The target is a leucine-rich repeat protein from Brachyspira: MTDNDFHKLIKWAENNQAYNISSMTKKQIISAKELNLSTLDINRIPIEIFKLTNIEKLYLSFNYIEKIPKQIKNLKKLKVLDISANNIKVIPKEIFDLEMLEYLNISNNYIDKIDNDIESL

The starting design is a 69-residue minibinder: MGVYEVFPELKLFDQEEVKKYMEPGIEDGILVLDLTGTREEIYNFLLENEEILRLVSDKLVIKIKKKEN

The site has two parts. The binder's third strand pairs, backbone to backbone, with the target's stretch from Glu102 to Asn108. Beside it, the binder's third helix covers a hydrophobic patch of target Phe96, Ile111 and Ile114, bordered by the acidic Asp97, Glu99 and Asp112. Throughout, residues numbered above 69 are the target's and the others are the binder's.

All structures and outcomes here come from computation, not from experiment. Each mutant is built on, and compared with, the current lead, which is at first the starting design.

Q: Binder Tyr43 lies against target Lys93, Phe96, Ile114 and Asp115, and hydrogen-bonds to the Asp115 backbone. True or false: Tyr43 to Asn would outperform the current lead.

A: False, the two are predicted to tie. Asn43 still touches Phe96 and bonds to its backbone, while binder Ile64 gains contact with Glu102. These gains may offset the lost ring.

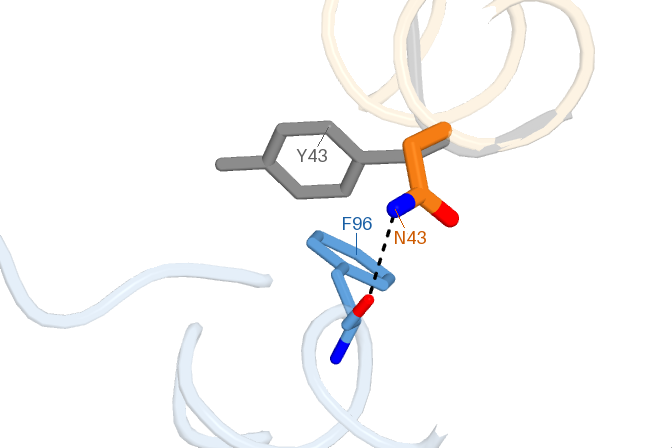
Tyr43 to Asn beside target Phe96, with the old binder laid onto the new pose, the old side chain gray, the new one orange and the target blue. Throughout, dashed lines are the polar contacts of just the one model drawn; the text counts only contacts that most of the models share.

Q: Binder Asp58 shares a backbone hydrogen bond with target Asn108, and Lys66 has no lasting partner. Consider Asp58 to Ser with Lys66 to Ala. Does the pair raise, lower or preserve binding?

A: It preserves predicted binding. Ser58 keeps the bond, which needs no carboxylate, and Ala66 stays unengaged, so little seems to be lost.

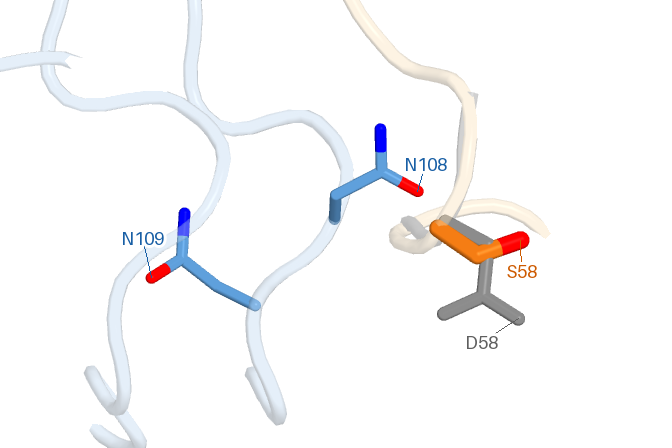
Asp58 to Ser near target Asn108 and Asn109.

Q: Binder Ile62 rests against target Leu104 and pairs with its backbone. Give a verdict on Ile62 to Asp: tighter, looser or the same?

A: Far looser, by prediction, and the mutant cannot be placed reliably on the target. The likely cause is the cost of burying a charge against a hydrophobic surface, away from water.

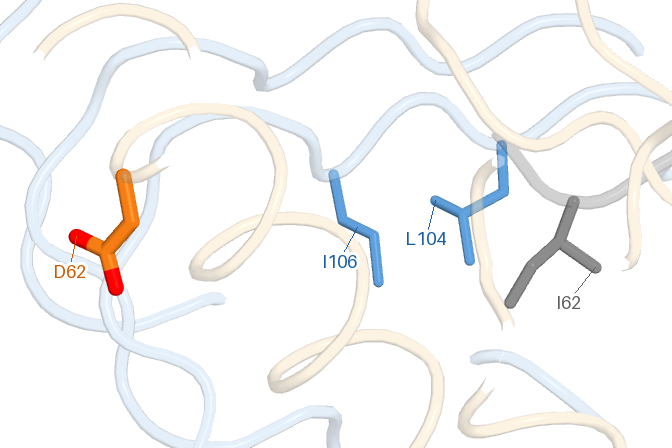
Ile62 to Asp, laid onto the earlier design's pose, near target Leu104 and Ile106.

Q: Return to binder Asp58 and its backbone bond to target Asn108. In short, what is the expected effect of Asp58 to Asn?

A: No real effect on binding is expected. Asn58 makes the same bond with nearly the same shape, again suggesting that the charge is dispensable.

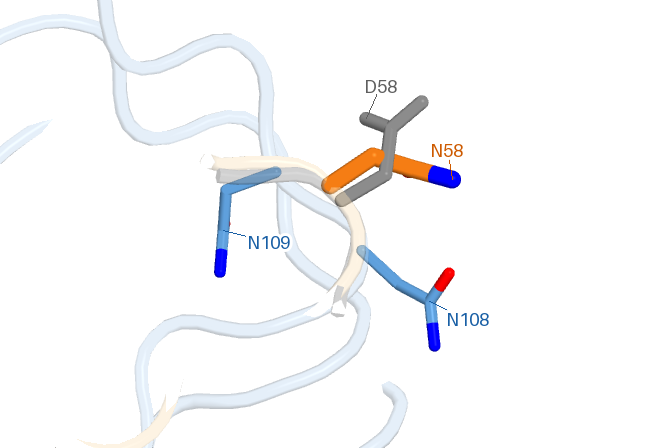
Asp58 to Asn near target Asn108 and Asn109.

Q: Binder Leu46 leans on target Phe96, while Asp58 pairs with Asn108. Does Leu46 to Arg with Asp58 to Tyr improve complementarity?

A: No, predicted binding worsens greatly, and no dependable arrangement emerges. A charged arginine may suit the hydrophobic patch poorly, but the bulky tyrosine could share the blame.

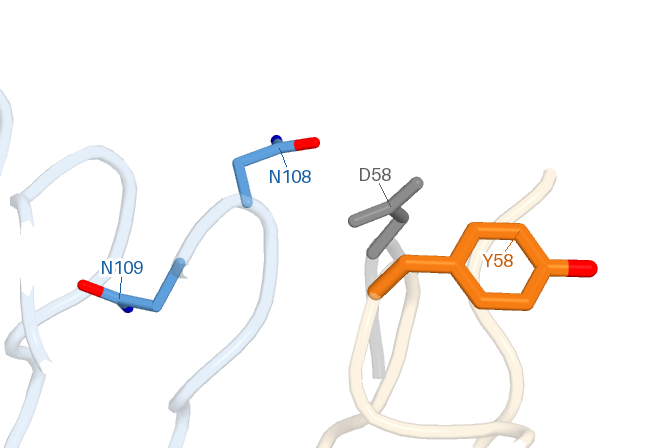
Asp58 to Tyr near target Asn108 and Asn109.

Q: Binder Glu50 only grazes target Asp112, Lys113 and Ile114, and Asp58 has its bond to Asn108. Say whether Glu50 to Val with Asp58 to Ile hurts or helps.

A: It hurts modelled binding. Val50 settles against all three neighbours, but Ile58 loses the Asn108 bond and merely brushes Ser107, and binder Ser57 leaves Ile111. A branched residue may distort the loop, though the substitutions are not separated here.

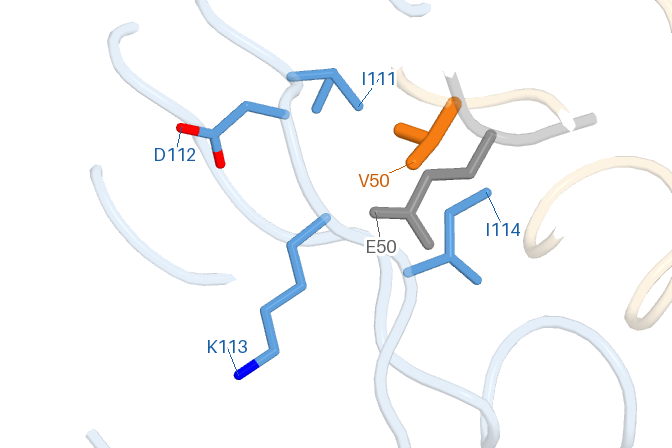
Glu50 to Val beside target Ile111, Asp112, Lys113 and Ile114.

Q: Binder Lys66, in the third strand, holds no consistent contact with the target. True or false: Lys66 to Arg would outperform the current lead.

A: True, it is predicted to bind better, and it becomes the current lead. Arg66 hydrogen-bonds to the backbones of target Phe96 and Leu98 and lies along Glu99. Binder Arg39 trades Glu99 for a salt bridge with Asp97 and a bond to the Phe96 backbone. Arginine's broad guanidinium group can probably span backbone carbonyls as neither lysine nor alanine can.

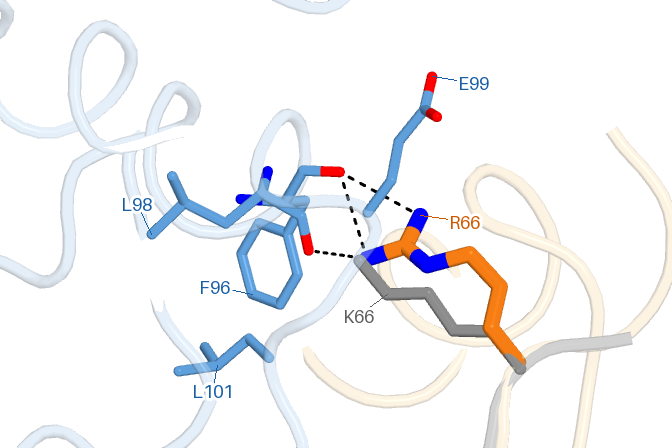
Lys66 to Arg beside target Phe96, Leu98, Glu99 and Leu101.

Q: Binder Ile30, in the second strand, skims target Ser107. Tyr43 now touches Lys93 and Phe96 and bonds to the Asp115 backbone. Consider Ile30 to Leu with Tyr43 to Asn. Is binding raised, lowered or preserved?

A: Predicted binding is raised, and both substitutions join the current lead. Leu30 only skims Asn105 and Ser107, and Asn43 hardly reaches Phe96. Binder Arg39 and Ile42 leave Phe96, while target Glu99 gains a salt bridge from Arg39 and a bond to its backbone from Arg66. That rearrangement may matter, but the new residues' own contacts explain little, and Asn43 alone was neutral earlier.

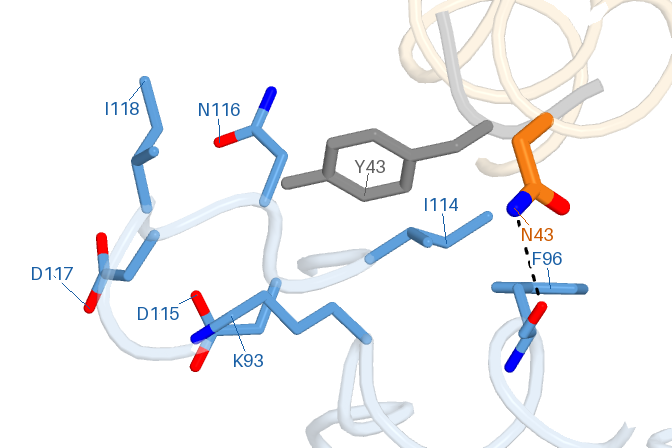
Tyr43 to Asn near target Lys93, Phe96 and Ile114 through Ile118.

Q: Binder Ile62 pairs with the backbone of target Leu104, and Lys63 lies on Tyr103. Your verdict on Ile62 to Trp with Lys63 to Asn: tighter, looser or the same?

A: Much looser, as computed. Trp62 keeps the backbone bond and touches Phe96 and Leu104, while Asn63 scarcely reaches Glu102 and Tyr103. The indole may crowd the interface, and asparagine lacks lysine's long chain for covering an aromatic ring.

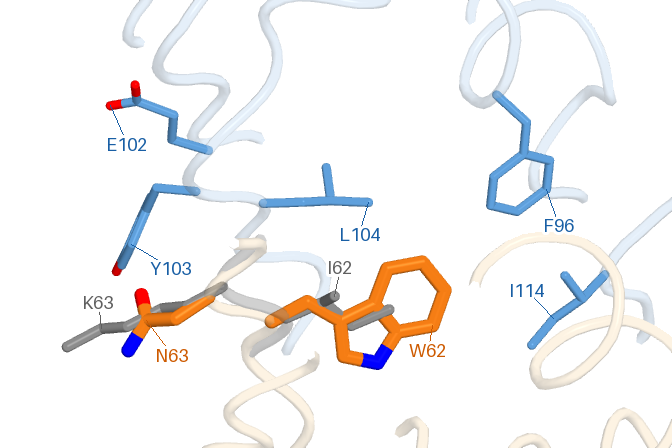
Ile62 to Trp and Lys63 to Asn among target Phe96, Glu102, Tyr103, Leu104 and Ile114.

Q: Binder Asn43 lightly brushes target Phe96, and Ile64 touches Glu102 and pairs with its backbone. Briefly, what should we expect of Asn43 to Phe with Ile64 to Met?

A: Binding is expected to stay about level, so the lead stands. Phe43 meets Lys93 and Phe96, and Met64 reaches Phe96 and Leu101 while staying paired. Other contacts form along the helix, but binder Arg39 and Arg66 lose contacts with Glu99, so gains and losses may cancel.

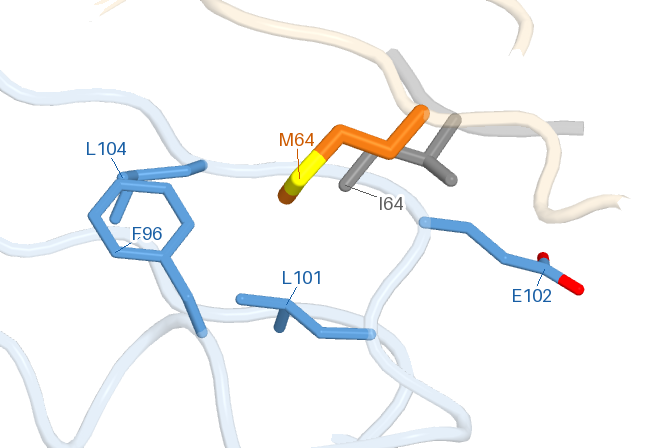
Ile64 to Met among target Phe96, Leu101, Glu102 and Leu104.

Q: Binder Ile62 and Ile64 pair with target Leu104 and Glu102, respectively. Does Ile62 to Trp with Ile64 to Val improve the fit?

A: No, modelled binding worsens sharply. Both backbone bonds survive, and Trp62 reaches Ile91, Leu104 and Ile114, but Val64 no longer rests against Glu102. Both tryptophan mutants fare badly, which suggests that the ring is too large here, although neither tests it alone.

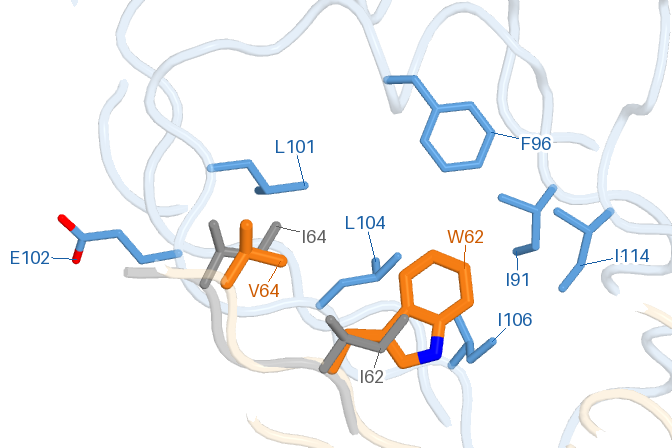
Ile62 to Trp and Ile64 to Val among target residues including Ile91, Glu102, Leu104 and Ile114.

Q: Binder Ser57, at the end of the third helix, sits against target Ile111. Does Ser57 to Ala hurt or help?

A: Neither, according to the prediction. Ala57 holds the same contact, so the hydroxyl appears unnecessary. The current lead keeps serine.

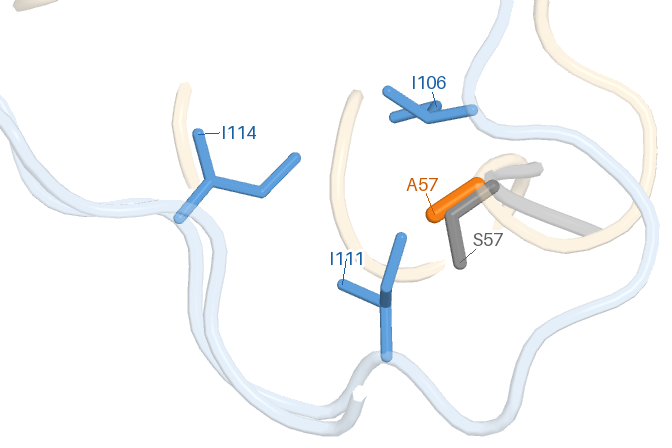
Ser57 to Ala near target Ile106, Ile111 and Ile114.

Q: Binder Glu50 now touches target Ile114 and bonds to its backbone, and Val61 lies against Tyr103 and Asn105. True or false: Glu50 to Val with Val61 to Pro would outperform the current lead.

A: False, it is predicted to underperform badly, with no trustworthy placement on the target. Proline is the likelier culprit, since it lacks a backbone NH and tends to disrupt strands, but Val50 is not cleared.

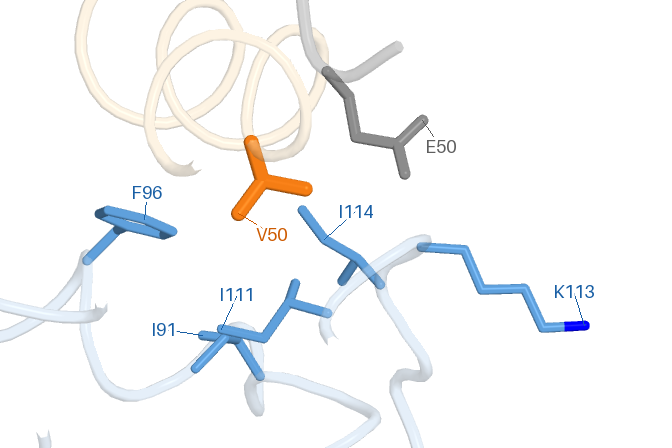
Glu50 to Val near target Ile91, Phe96, Ile111, Lys113 and Ile114.

Q: Binder Arg39 forms salt bridges with target Asp97 and Glu99. Consider Arg39 to Lys. Does it raise, lower or preserve binding?

A: It preserves computed binding and is not carried forward. Lys39 bridges only to Glu99, which suggests that the link to Asp97 adds little.

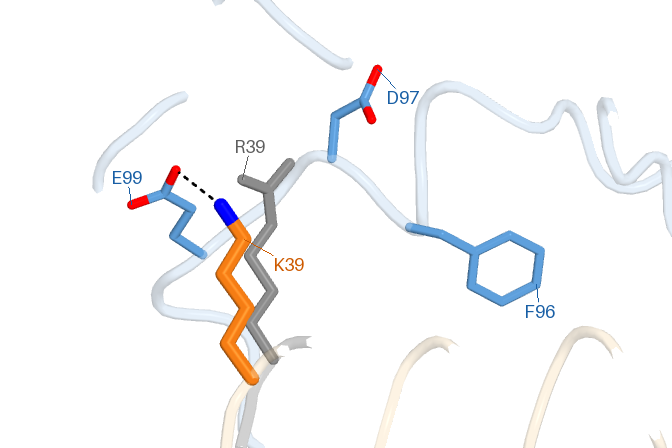
Arg39 to Lys beside target Phe96, Asp97 and Glu99.

Q: Binder Lys63 covers target Tyr103, and Ile64 both touches and pairs with Glu102. Give a verdict on Lys63 to Asn with Ile64 to Arg: tighter, looser or the same?

A: Far looser, in the model. Asn63 makes only glancing contact with Glu102 and Tyr103. Arg64 stays paired and bonds to the Leu98 and Leu101 backbones, but binder Arg66 loses its hold on Leu98 and Glu99. The arginines may compete for one loop, adding to any cost of uncovering Tyr103.

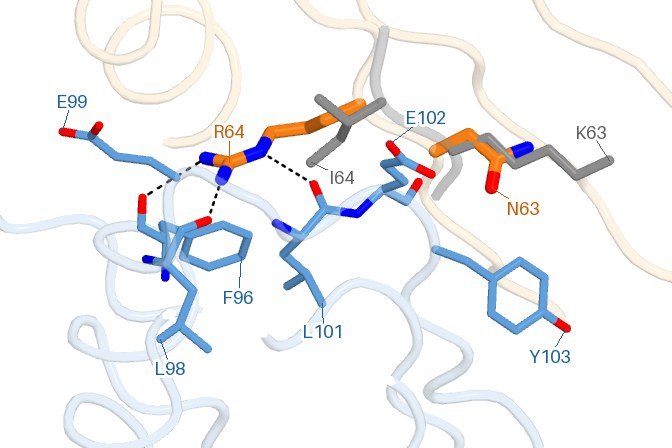
Ile64 to Arg and Lys63 to Asn near target Phe96, Leu98, Glu99 and Leu101 through Tyr103.

Q: Binder Ser57 touches target Ile111, and Val61 touches Tyr103 and Asn105. A short answer, please: what is the expected effect of Ser57 to Gln with Val61 to Asn?

A: Binding is expected to diminish greatly, and the bound arrangement becomes uncertain. Glutamine may be too long for its place, and asparagine is more polar and less suited to a strand than valine. Either could be responsible.

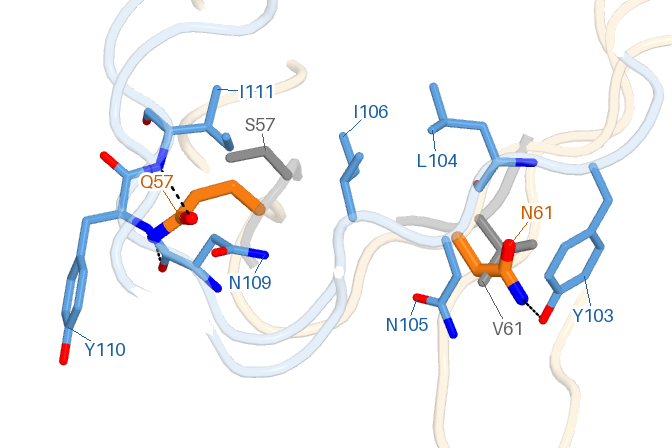
Ser57 to Gln and Val61 to Asn beside target Tyr103 through Ile106 and Asn109 through Ile111.

Q: Binder Leu60 rests on target Ile106 and pairs with the backbones of Ile106 and Ser107, while Lys63 lies on Tyr103. Does Leu60 to Ile with Lys63 to Leu improve complementarity?

A: No, predicted binding falls steeply. Both side chains keep their partners, but Ile60 loses the backbone bond to Ile106. Branching nearer the backbone may disturb the pairing, though losing the charge at 63 could also matter.

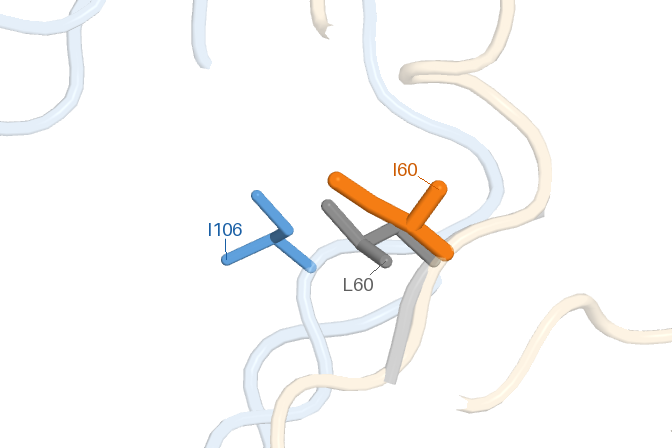
Leu60 to Ile beside target Ile106.

Q: Binder Arg39 bridges to target Asp97 and Glu99, and Glu50 touches Ile114 and bonds to its backbone. Say whether Arg39 to Phe with Glu50 to Ile hurts or helps.

A: It helps predicted binding, and this mutant becomes the current lead. Phe39 lies across Asp97 and Glu99, and Ile50 sits against Ile114. The polar bonds at both positions are gone, and binder Arg66 no longer lies along Glu99. Exposed salt bridges are often worth little in water, and isoleucine plausibly suits a hydrophobic neighbour, but the credit cannot be divided.

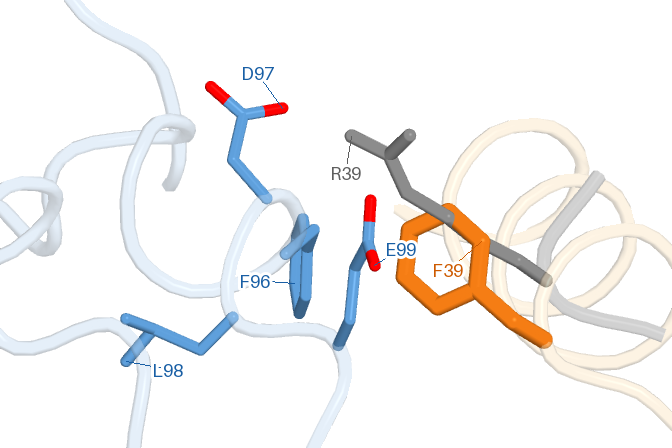
Arg39 to Phe beside target Phe96, Asp97, Leu98 and Glu99.

Q: Binder Phe39 covers target Asp97 and Glu99, and Ser57 touches Ile111. True or false: Phe39 to Lys with Ser57 to Lys would outperform the current lead.

A: False, it is predicted to underperform by a wide margin. Lys39 forms a salt bridge with Glu99 and Lys57 still touches Ile111, so the contacts do not explain the drop. Lysine matched arginine at 39 earlier, which casts suspicion on a long side chain at 57, though losing the phenyl ring may also cost.

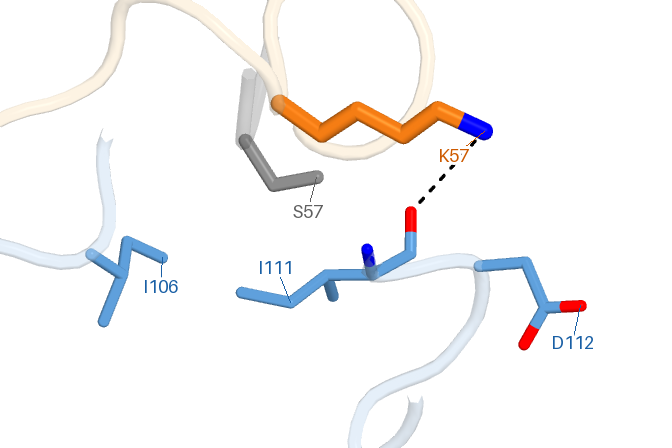
Ser57 to Lys near target Ile106, Ile111 and Asp112.

The best design overall combines Ile30 to Leu, Arg39 to Phe, Tyr43 to Asn, Glu50 to Ile and Lys66 to Arg, and is predicted to bind far better than the start: MGVYEVFPELKLFDQEEVKKYMEPGIEDGLLVLDLTGTFEEINNFLLENIEILRLVSDKLVIKIKRKEN

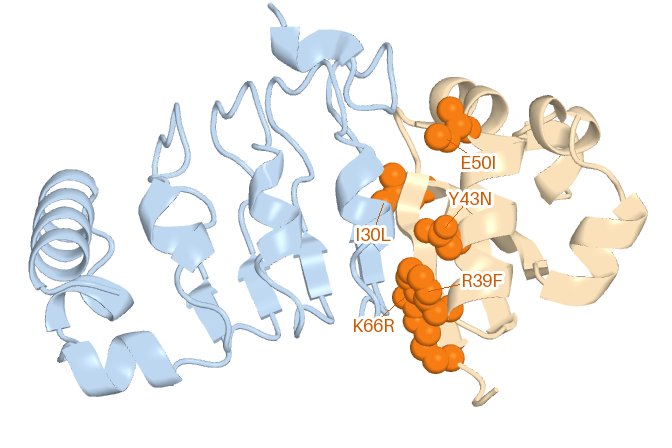
The whole final complex, with the target pale blue, the binder pale orange and the side chains that differ from the start as orange spheres.

What, then, does this target want? The predictions favor an intact binder strand, with positions 58, 60, 62 and 64 bonded to the target backbone from Asn108 back to Glu102. They favor leucine at 60 against Ile106, valine at 61 against Tyr103 and Asn105, isoleucine at 62 against Leu104, lysine at 63 over Tyr103, and isoleucine or perhaps methionine at 64. Aspartate, asparagine and serine all serve at 58. Arginine at 66, bonding to the backbone of the target loop around Leu98, is the one gain traced to a single substitution.

On the helix, the predictions favor a largely nonpolar face, with binder Leu46 and Leu47 on target Phe96, and a small residue at 57 against Ile111. Phe39 with Ile50, and Leu30 with Asn43, are supported as pairs, and position 43 accepts quite different side chains.

The clearest thing to avoid is aspartate at 62. With less certainty, because each comes with a second substitution, the predictions also disfavor tryptophan at 62, isoleucine at 60, proline or asparagine at 61, asparagine or leucine at 63, arginine at 46 or 64, long side chains at 57, and bulky hydrophobic ones at 58.